# Reviewing a minibinder against a sulfotransferase domain-containing protein

The target is a sulfotransferase domain-containing protein from Pseudomonadota, and the binder is a 65-residue minibinder.

Target sequence: MKNNVIVATHHKTGTVWMATVFKAIAADLGVTYVDYGSQREHLEDGLKSPFILFNYDSDFRGHSDLLSRDDVRILHLIRDPRDVLISAMHYHCKSEESWLHEPVPGYNNVTYQRRLNAFATRYEQYVFEMENSTDSTLRDMQGWQYGRANCFEARYEELRQDAQMAYWTTIADFLGFDAAEQQVCRQRFWQYSLFGSLGRGHKHVRSGDVAQWKHEFTPELAAAFSRKFPRVLQALGYEPDERWVSDVRGPAVAARGPSGGLVSTLGRLASRPLERFKFVGRRA

Starting binder sequence: MLTIKEKRREGFEEDMERFARRIRNFARRADELERDMRRNGPRDRRNREELRELREEAEDLQDLI

The structures and the verdicts below are both products of computation; no binding has been measured.

## Variant 1: leucine 61 to glutamine

The first baseline is the starting design. Its Leu61, on the binder's second helix, packs against the target's Leu194. The edit swaps this nonpolar side chain for a polar one of similar length.

The variant is a poorer predicted binder, so the baseline stays as it was. Gln61 still rests on the target's Leu194, so the contact itself survives. The likely problem is polarity: an amide gains little from a leucine neighbor. The binder's Gln62 also loses hydrogen bonds to the target's Arg160 and to the backbone of Gly208, which may add to the cost.

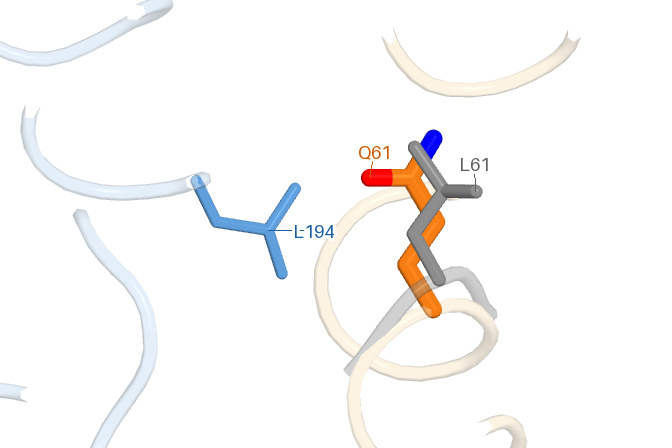
Leucine 61 to glutamine beside the target's Leu194, with the old side chain in gray, the new one in orange and the target in blue. Each close-up shows one of several predicted models, with close polar atoms joined by dashes; some don't hold up in repeat predictions, and the text doesn't count them.

## Variant 2: arginine 9 to lysine

Arg9 lies in the binder's N-terminal loop. Its side chain hydrogen-bonds to the backbone of the target's Gly37 and packs on Gly37 and Tyr56, while its own backbone hydrogen-bonds to Tyr56. The edit keeps the positive charge but changes the shape of the group that carries it.

The calculation sees no real difference, and the baseline is retained. Lys9 gives up all of those contacts and packs on the target's Ser38 instead, in a pose that shifts. The arginine's contacts, numerous as they look, are apparently not decisive here.

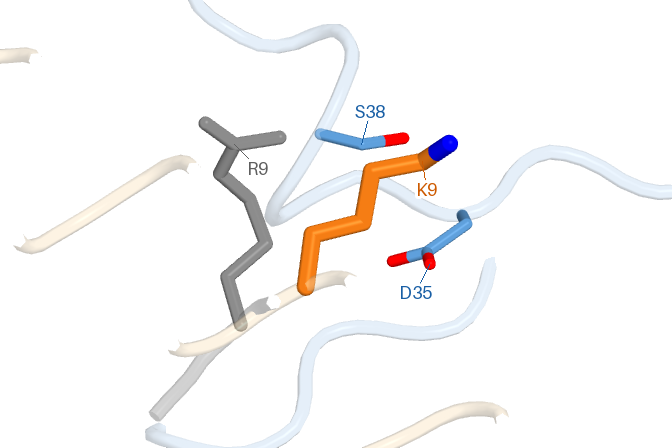
Arginine 9 to lysine near the target's Asp35 and Ser38, with the old binder laid onto the new pose.

## Variant 3: glutamate 53 to serine

Glu53 sits on the binder's second helix and has no steady contact with the target. The edit replaces a charged side chain with a small polar one.

Predicted affinity is essentially unchanged, and the baseline is not replaced. Ser53 makes no steady contact either. The pose shifts, and contacts elsewhere disappear: Asp31 loses its hydrogen bond to the target's His202, Leu51 its packing on Val205, and Gln62 its hydrogen bond to Arg160. None of these losses seems costly in this setting.

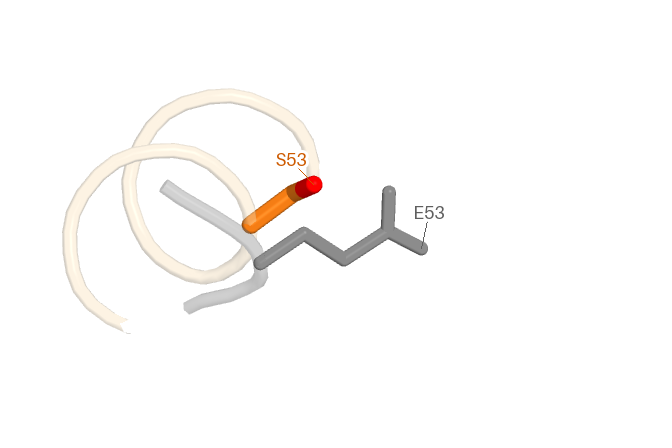
Glutamate 53 to serine, with no target residue close enough to be drawn.

## Variant 4: glutamate 13 to arginine, leucine 61 to isoleucine, leucine 64 to valine

Glu13, on the binder's first helix, forms a salt bridge with the target's Lys23, though it also lies near the like-charged Asp35. Leu61 packs on the target's Leu194, and Leu64 makes only slight contact with Lys12, Val16 and Tyr91.

Together, the edits are expected to reduce affinity, so none is carried forward. Arg13 now faces Lys23 with the same charge, a plausible source of the loss. Ile61 keeps its contact with Leu194, and the backbone of Val64 hydrogen-bonds to Lys12. With three edits made at once, the blame cannot be assigned to one of them.

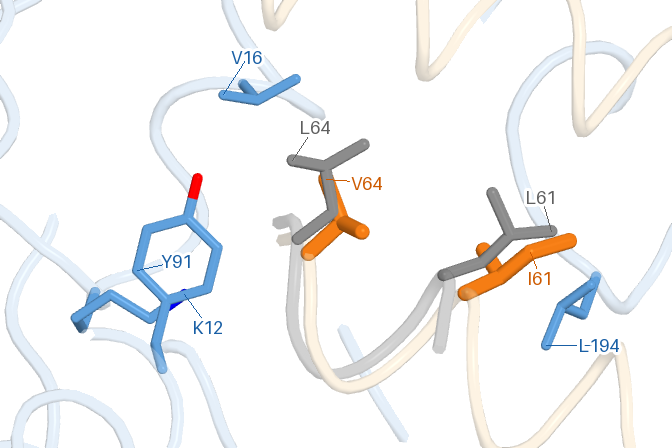
Leucine 61 to isoleucine and leucine 64 to valine, near the target's Lys12, Val16, Tyr91 and Leu194.

## Variant 5: arginine 9 to leucine, arginine 24 to histidine, alanine 30 to asparagine

The binder's Arg9 holds the contacts with Gly37 and Tyr56 described above. On the first helix, Arg24 lightly touches the target's Gln191 and Tyr192, and Ala30 packs against His202.

This combination is disfavored by the calculation, and the baseline stands. Leu9 keeps only a slight contact with Tyr56, His24 has no steady contact, and Asn30 leaves His202 for a glancing touch on Leu198. The binder's Asp31 also loses its hydrogen bond to His202. A general thinning of contacts probably explains the result, but the variant does not show which edit matters most.

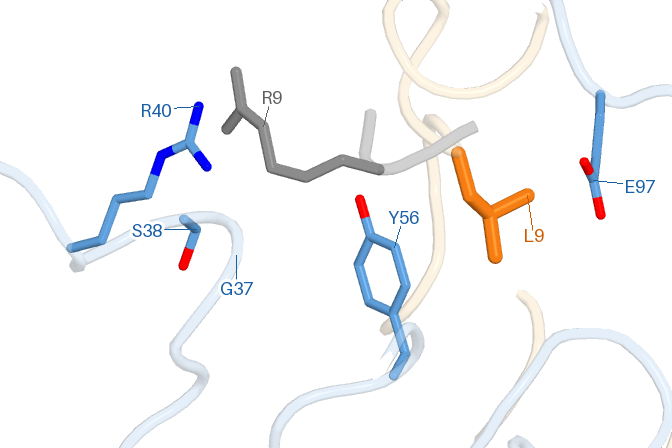
Arginine 9 to leucine near the target's Gly37, Ser38, Arg40, Tyr56 and Glu97.

## Variant 6: arginine 9 to lysine, glutamate 13 to lysine, leucine 61 to lysine

In the baseline, the binder's Arg9 engages the target's Gly37 and Tyr56, Glu13 pairs with Lys23, and Leu61 packs on Leu194. All three positions become lysine.

A large predicted loss follows, and the baseline is kept. The model does not settle on a reliable placement for the binder, so no new contacts can be read from it. Charge offers a reasonable explanation: one lysine replaces the partner of the target's Lys23, and another replaces a nonpolar neighbor of Leu194. How the damage divides between the edits remains unknown.

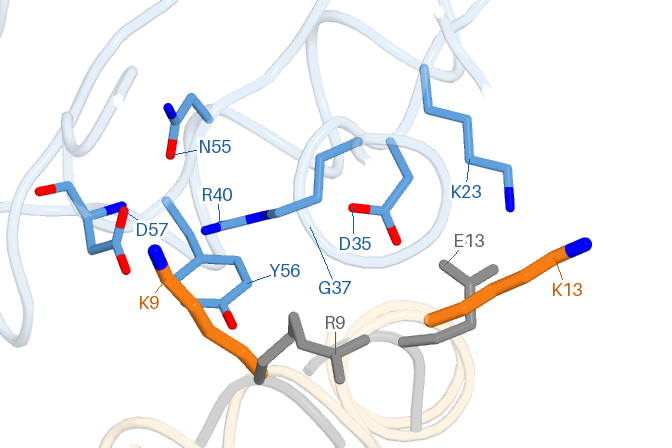
Arginine 9 to lysine and glutamate 13 to lysine, with the variant laid onto the earlier design's pose near the target's Lys23, Asp35, Gly37, Arg40, Asn55, Tyr56 and Asp57.

## Variant 7: leucine 2 to phenylalanine, aspartate 15 to glutamate, phenylalanine 26 to isoleucine

Leu2, in the binder's N-terminal loop, lightly touches the target's Arg61. On the first helix, Asp15 hydrogen-bonds to Tyr91 despite the nearby like charge of Glu97, and Phe26 packs on Leu198 and Val205.

The variant ranks level with the baseline, which remains in place. Phe2 finds no steady contact. Glu15 keeps the hydrogen bond to Tyr91 and also packs on Tyr91 and Val16, while Ile26 keeps Leu198 but loses Val205. The smaller side chain at 26 probably reaches less of the surface, yet any cost is hidden within the combined result.

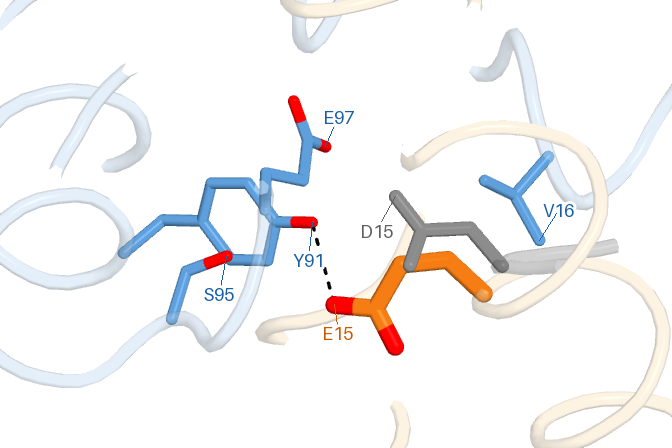
Aspartate 15 to glutamate near the target's Val16, Tyr91, Ser95 and Glu97.

## Variant 8: isoleucine 4 to lysine, phenylalanine 19 to leucine, aspartate 31 to glutamate

The binder's Ile4 packs on the target's Trp99 from the N-terminal loop. Phe19, on the first helix, packs on Val16, Trp17, Thr20 and Tyr192, and Asp31 hydrogen-bonds to His202.

These edits are predicted to diminish binding, so the baseline does not change. Lys4 has no steady contact, Leu19 keeps only Val16, and Glu31 merely brushes Gln191. The smaller, non-aromatic leucine likely leaves much of the Trp17 and Tyr192 surface uncovered, although the edits at 4 and 31 also lose contacts.

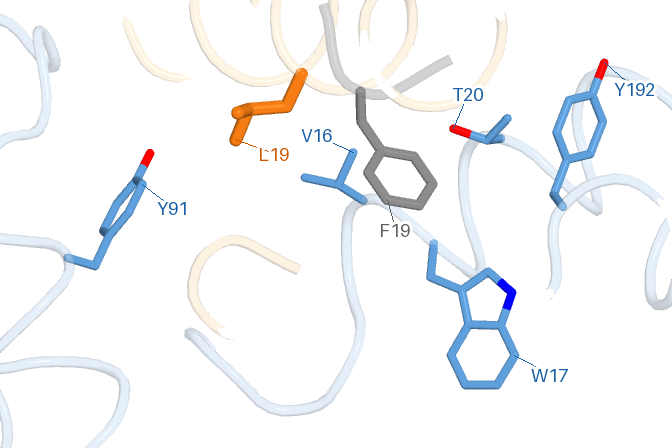
Phenylalanine 19 to leucine near the target's Val16, Trp17, Thr20, Tyr91 and Tyr192.

## Variant 9: glutamate 59 to alanine

Glu59 is on the binder's second helix, without a steady target contact. The edit removes its charge and most of its side chain.

There is no meaningful predicted change, and the baseline carries on. Ala59 comes lightly against the target's Arg268 and Ala270 as the pose shifts, and Gln62 loses its hydrogen bond to Arg160. A position with so little contact on either side of the edit would be expected to have little influence.

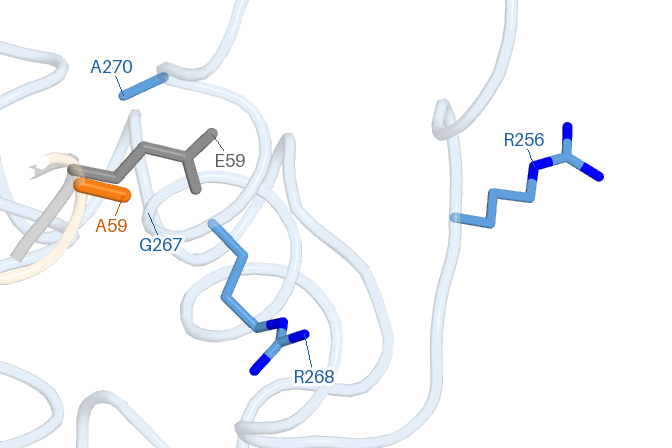
Glutamate 59 to alanine near the target's Arg256, Gly267, Arg268 and Ala270.

## Variant 10: glutamate 13 to aspartate, isoleucine 23 to phenylalanine, arginine 38 to asparagine

All three positions are on the binder's first helix. Glu13 forms its salt bridge with the target's Lys23, Ile23 packs on Tyr192 and Leu194, and Arg38 has no steady contact.

The set brings a predicted loss, leaving the baseline untouched. Phe23 actually touches more of the target, adding Gln191 and Ser193, so its own contacts do not explain the result. Asp13 keeps the negative charge but loses the Lys23 salt bridge, perhaps because its side chain is shorter, and it still sits near Asp35. That is a plausible cause, not an isolated one.

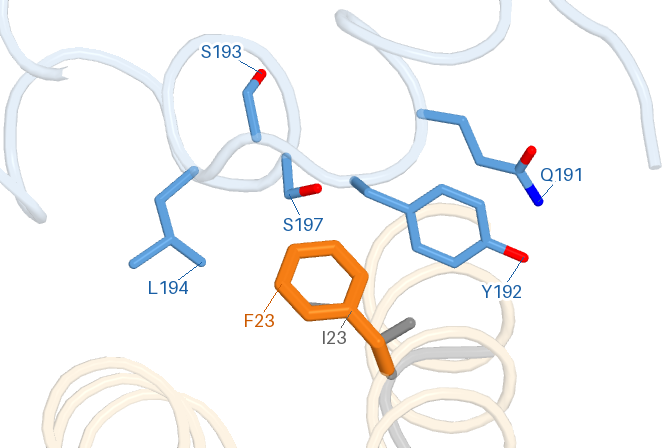
Isoleucine 23 to phenylalanine near the target's Gln191, Tyr192, Ser193, Leu194 and Ser197.

## Variant 11: arginine 9 to leucine, leucine 64 to methionine, isoleucine 65 to proline

The binder's Arg9 contacts Gly37 and Tyr56, and Leu64 lightly touches Lys12, Val16 and Tyr91. The C-terminal Ile65 shares backbone hydrogen bonds with the target's Gly14 and Thr15 and packs on Trp17 and Tyr156.

The prediction is a tie, and the baseline holds. Leu9 still packs on Gly37 and Tyr56 and keeps its backbone hydrogen bond to Tyr56. The backbone of Met64 hydrogen-bonds to Lys12. Pro65 retains backbone hydrogen bonding, now with Thr15 and Val16, and packs on Val16 and Tyr91. The exchange of contacts at the C-terminus may balance out.

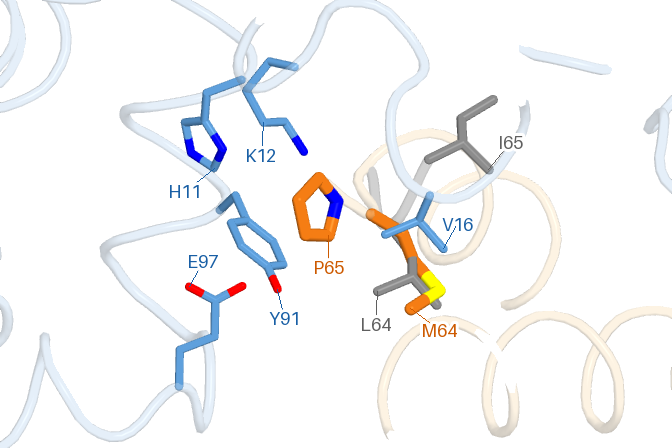
Leucine 64 to methionine and isoleucine 65 to proline near the target's His11, Lys12, Val16, Tyr91 and Glu97, with the old binder laid onto the new pose.

## Variant 12: aspartate 15 to glutamate

This edit, seen earlier in company, is now made alone. The binder's Asp15 hydrogen-bonds to the target's Tyr91 and lies near the like-charged Glu97.

Predicted binding stays level, and the baseline is unchanged. Glu15 preserves the hydrogen bond and the awkward proximity to Glu97, and it adds packing on Val16. Both side chains carry the same charge, which probably makes them interchangeable here. Some second-helix contacts vanish, including Arg55's hydrogen bond to the backbone of His204.

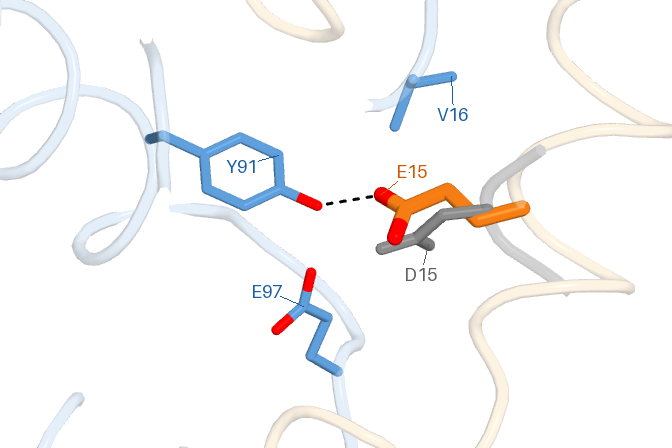
Aspartate 15 to glutamate near the target's Val16, Tyr91 and Glu97.

## Variant 13: lysine 7 to tyrosine, glutamine 62 to leucine, leucine 64 to methionine

Lys7, in the binder's N-terminal loop, packs on the target's Trp99 and Glu102 and forms a salt bridge with Glu102. On the second helix, Gln62 hydrogen-bonds to Arg160 and to the backbone of Gly208 and Asp209, and packs on Arg160 and Gly208. Leu64 makes its slight contacts with Lys12, Val16 and Tyr91.

The calculation strongly favors this variant, and all three edits enter the new baseline. Tyr7 still packs on Trp99 and Glu102 without the salt bridge, Leu62 packs on Arg160 and Leu194, and Met64 touches Lys12 and Val16 lightly. The large predicted gain may reflect better nonpolar and aromatic matching at Leu194 and Trp99, but the edits are not separated.

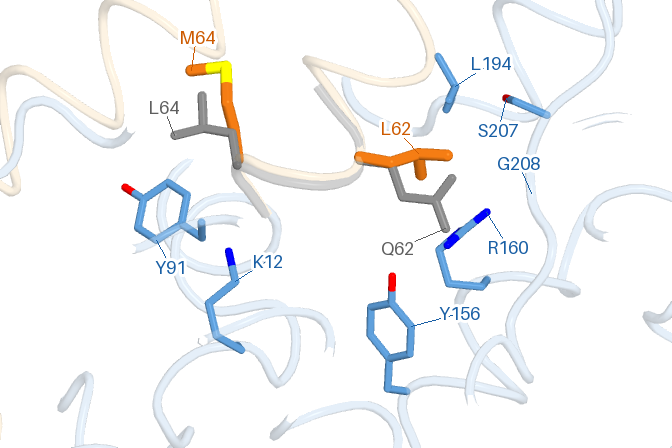
Glutamine 62 to leucine and leucine 64 to methionine near the target's Lys12, Tyr91, Tyr156, Arg160, Leu194, Ser207 and Gly208.

## Variant 14: phenylalanine 12 to methionine

Phe12 begins the binder's first helix and packs on the target's Thr15, Val16, Ala19, Phe54 and Tyr56. The edit trades a rigid ring for a flexible nonpolar chain.

Neither version is preferred, so phenylalanine stays in the baseline. Met12 retains Thr15, Val16 and Tyr56 but leaves Ala19 and Phe54. Nearby, Arg8 gains packing on Trp99 and a hydrogen bond to Ser133, while Arg9 gains a salt bridge with Asp57. These additions may offset the lost packing.

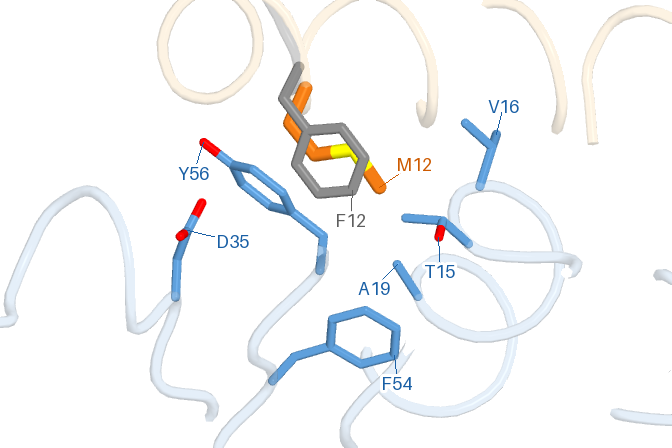
Phenylalanine 12 to methionine near the target's Thr15, Val16, Ala19, Asp35, Phe54 and Tyr56.

## Variant 15: phenylalanine 12 to leucine

The same binder position is edited again, starting from Phe12 and its contacts with Thr15, Val16, Ala19, Phe54 and Tyr56. Leucine is nonpolar too, but smaller.

The edit is expected to enhance affinity, a plain gain, and Leu12 joins the baseline. It keeps the target's Thr15, Val16 and Tyr56, the same set methionine keeps, so its direct contacts do not explain the improvement. The difference may lie next door: Tyr7 now packs on Tyr56, and Glu10 hydrogen-bonds to both the side chain and the backbone of Ser98.

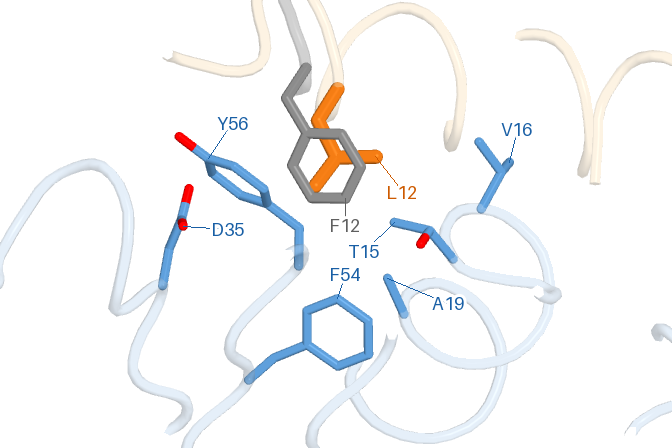
Phenylalanine 12 to leucine near the target's Thr15, Val16, Ala19, Asp35, Phe54 and Tyr56.

## Variant 16: arginine 55 to aspartate

Arg55, on the binder's second helix, hydrogen-bonds through its side chain to the backbone of the target's His204. The edit reverses its charge.

The predicted effect is negligible, and Arg55 remains in the baseline. Asp55 hydrogen-bonds to the backbone of Arg206 instead, while Phe26 loses its packing on Val205. One polar contact with the target's backbone seems able to stand in for another.

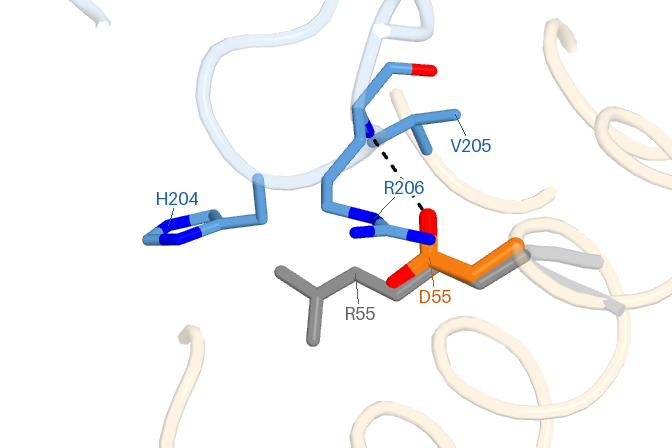
Arginine 55 to aspartate near the target's His204, Val205 and Arg206.

## Variant 17: phenylalanine 19 to tyrosine, isoleucine 23 to methionine, glutamate 49 to arginine

On the binder's first helix, Phe19 packs on Val16, Trp17, Thr20 and Tyr192, and Ile23 packs on Tyr192 and Ser193. Glu49, on the second helix, has no steady contact.

The calculation places this variant on a par with the baseline, which is not updated. Tyr19 preserves all the packing and adds a hydrogen bond to the backbone of Tyr192. Met23 adds Leu194 to its contacts, and Arg49 remains without any. Retaining the aromatic ring at 19 probably preserves the important surface match.

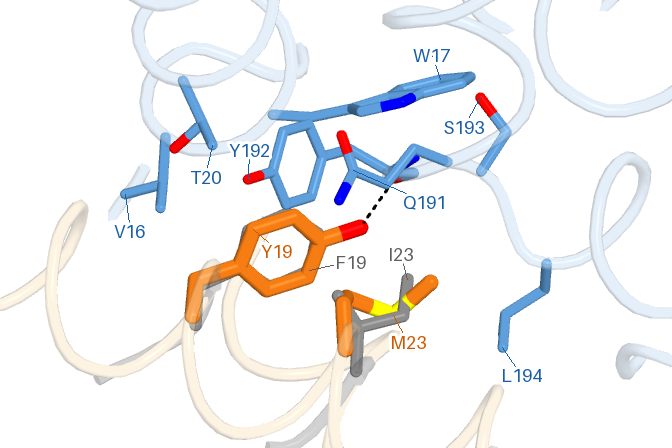
Phenylalanine 19 to tyrosine and isoleucine 23 to methionine near the target's Val16, Trp17, Thr20, Gln191, Tyr192, Ser193 and Leu194.

## The best design and what this target wants

The best predicted binder is variant 15, which carries lysine 7 to tyrosine, phenylalanine 12 to leucine, glutamine 62 to leucine and leucine 64 to methionine. Its predicted gain over the starting design is large.

Final binder sequence: MLTIKEYRREGLEEDMERFARRIRNFARRADELERDMRRNGPRDRRNREELRELREEAEDLLDMI

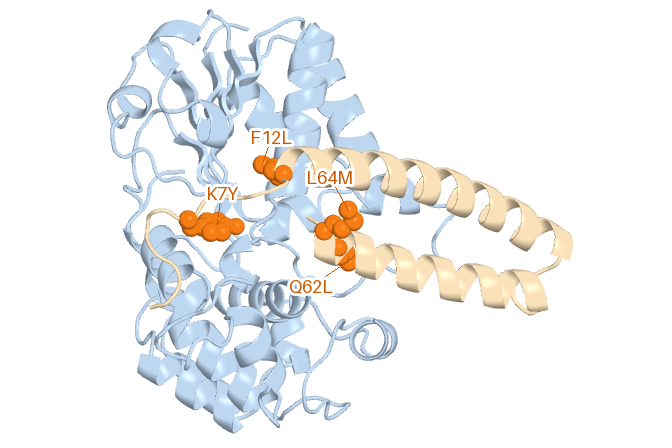
The whole final complex, with the target in pale blue, the binder in pale orange and the side chains that differ from the start as orange spheres.

The predictions favor a binder whose first helix presents a nonpolar face to the target. Phe19 anchors it against Val16, Trp17, Thr20 and Tyr192. Tyrosine is tolerated there in a combined variant, while leucine appears in a poorer one, so a large aromatic looks safest. Position 12 favors leucine over phenylalanine, with methionine no better than phenylalanine. Ile23 and Phe26 extend the nonpolar surface toward Tyr192, Leu194 and Val205; methionine at 23 and isoleucine at 26 occur in variants that hold level.

On the second helix, the region around the target's Leu194 calls for nonpolar side chains. Glutamine at 61 is a predicted loss on its own, and lysine there belongs to the worst combination. Leu62 belongs to the strongest one, along with Tyr7, which in the final complex packs on Tyr56 and Trp99 and hydrogen-bonds to Glu97. Their separate contributions remain untested.

Charge matters most clearly near the target's Lys23. Glu13 pairs with it, and every variant that replaces Glu13, whether with arginine, lysine or aspartate, is a poorer predicted binder. Other edits accompany each replacement, so the case is suggestive rather than settled, but keeping glutamate is the favored choice.

Other positions leave more freedom. Aspartate and glutamate are equivalent at 15, lysine matches arginine at 9, and single edits at 53, 55 and 59 change little. What the predictions advise against is a polar or charged side chain facing Leu194, a positive charge facing Lys23, and reading every lost hydrogen bond as a lost binder: several variants shed such bonds and still hold level.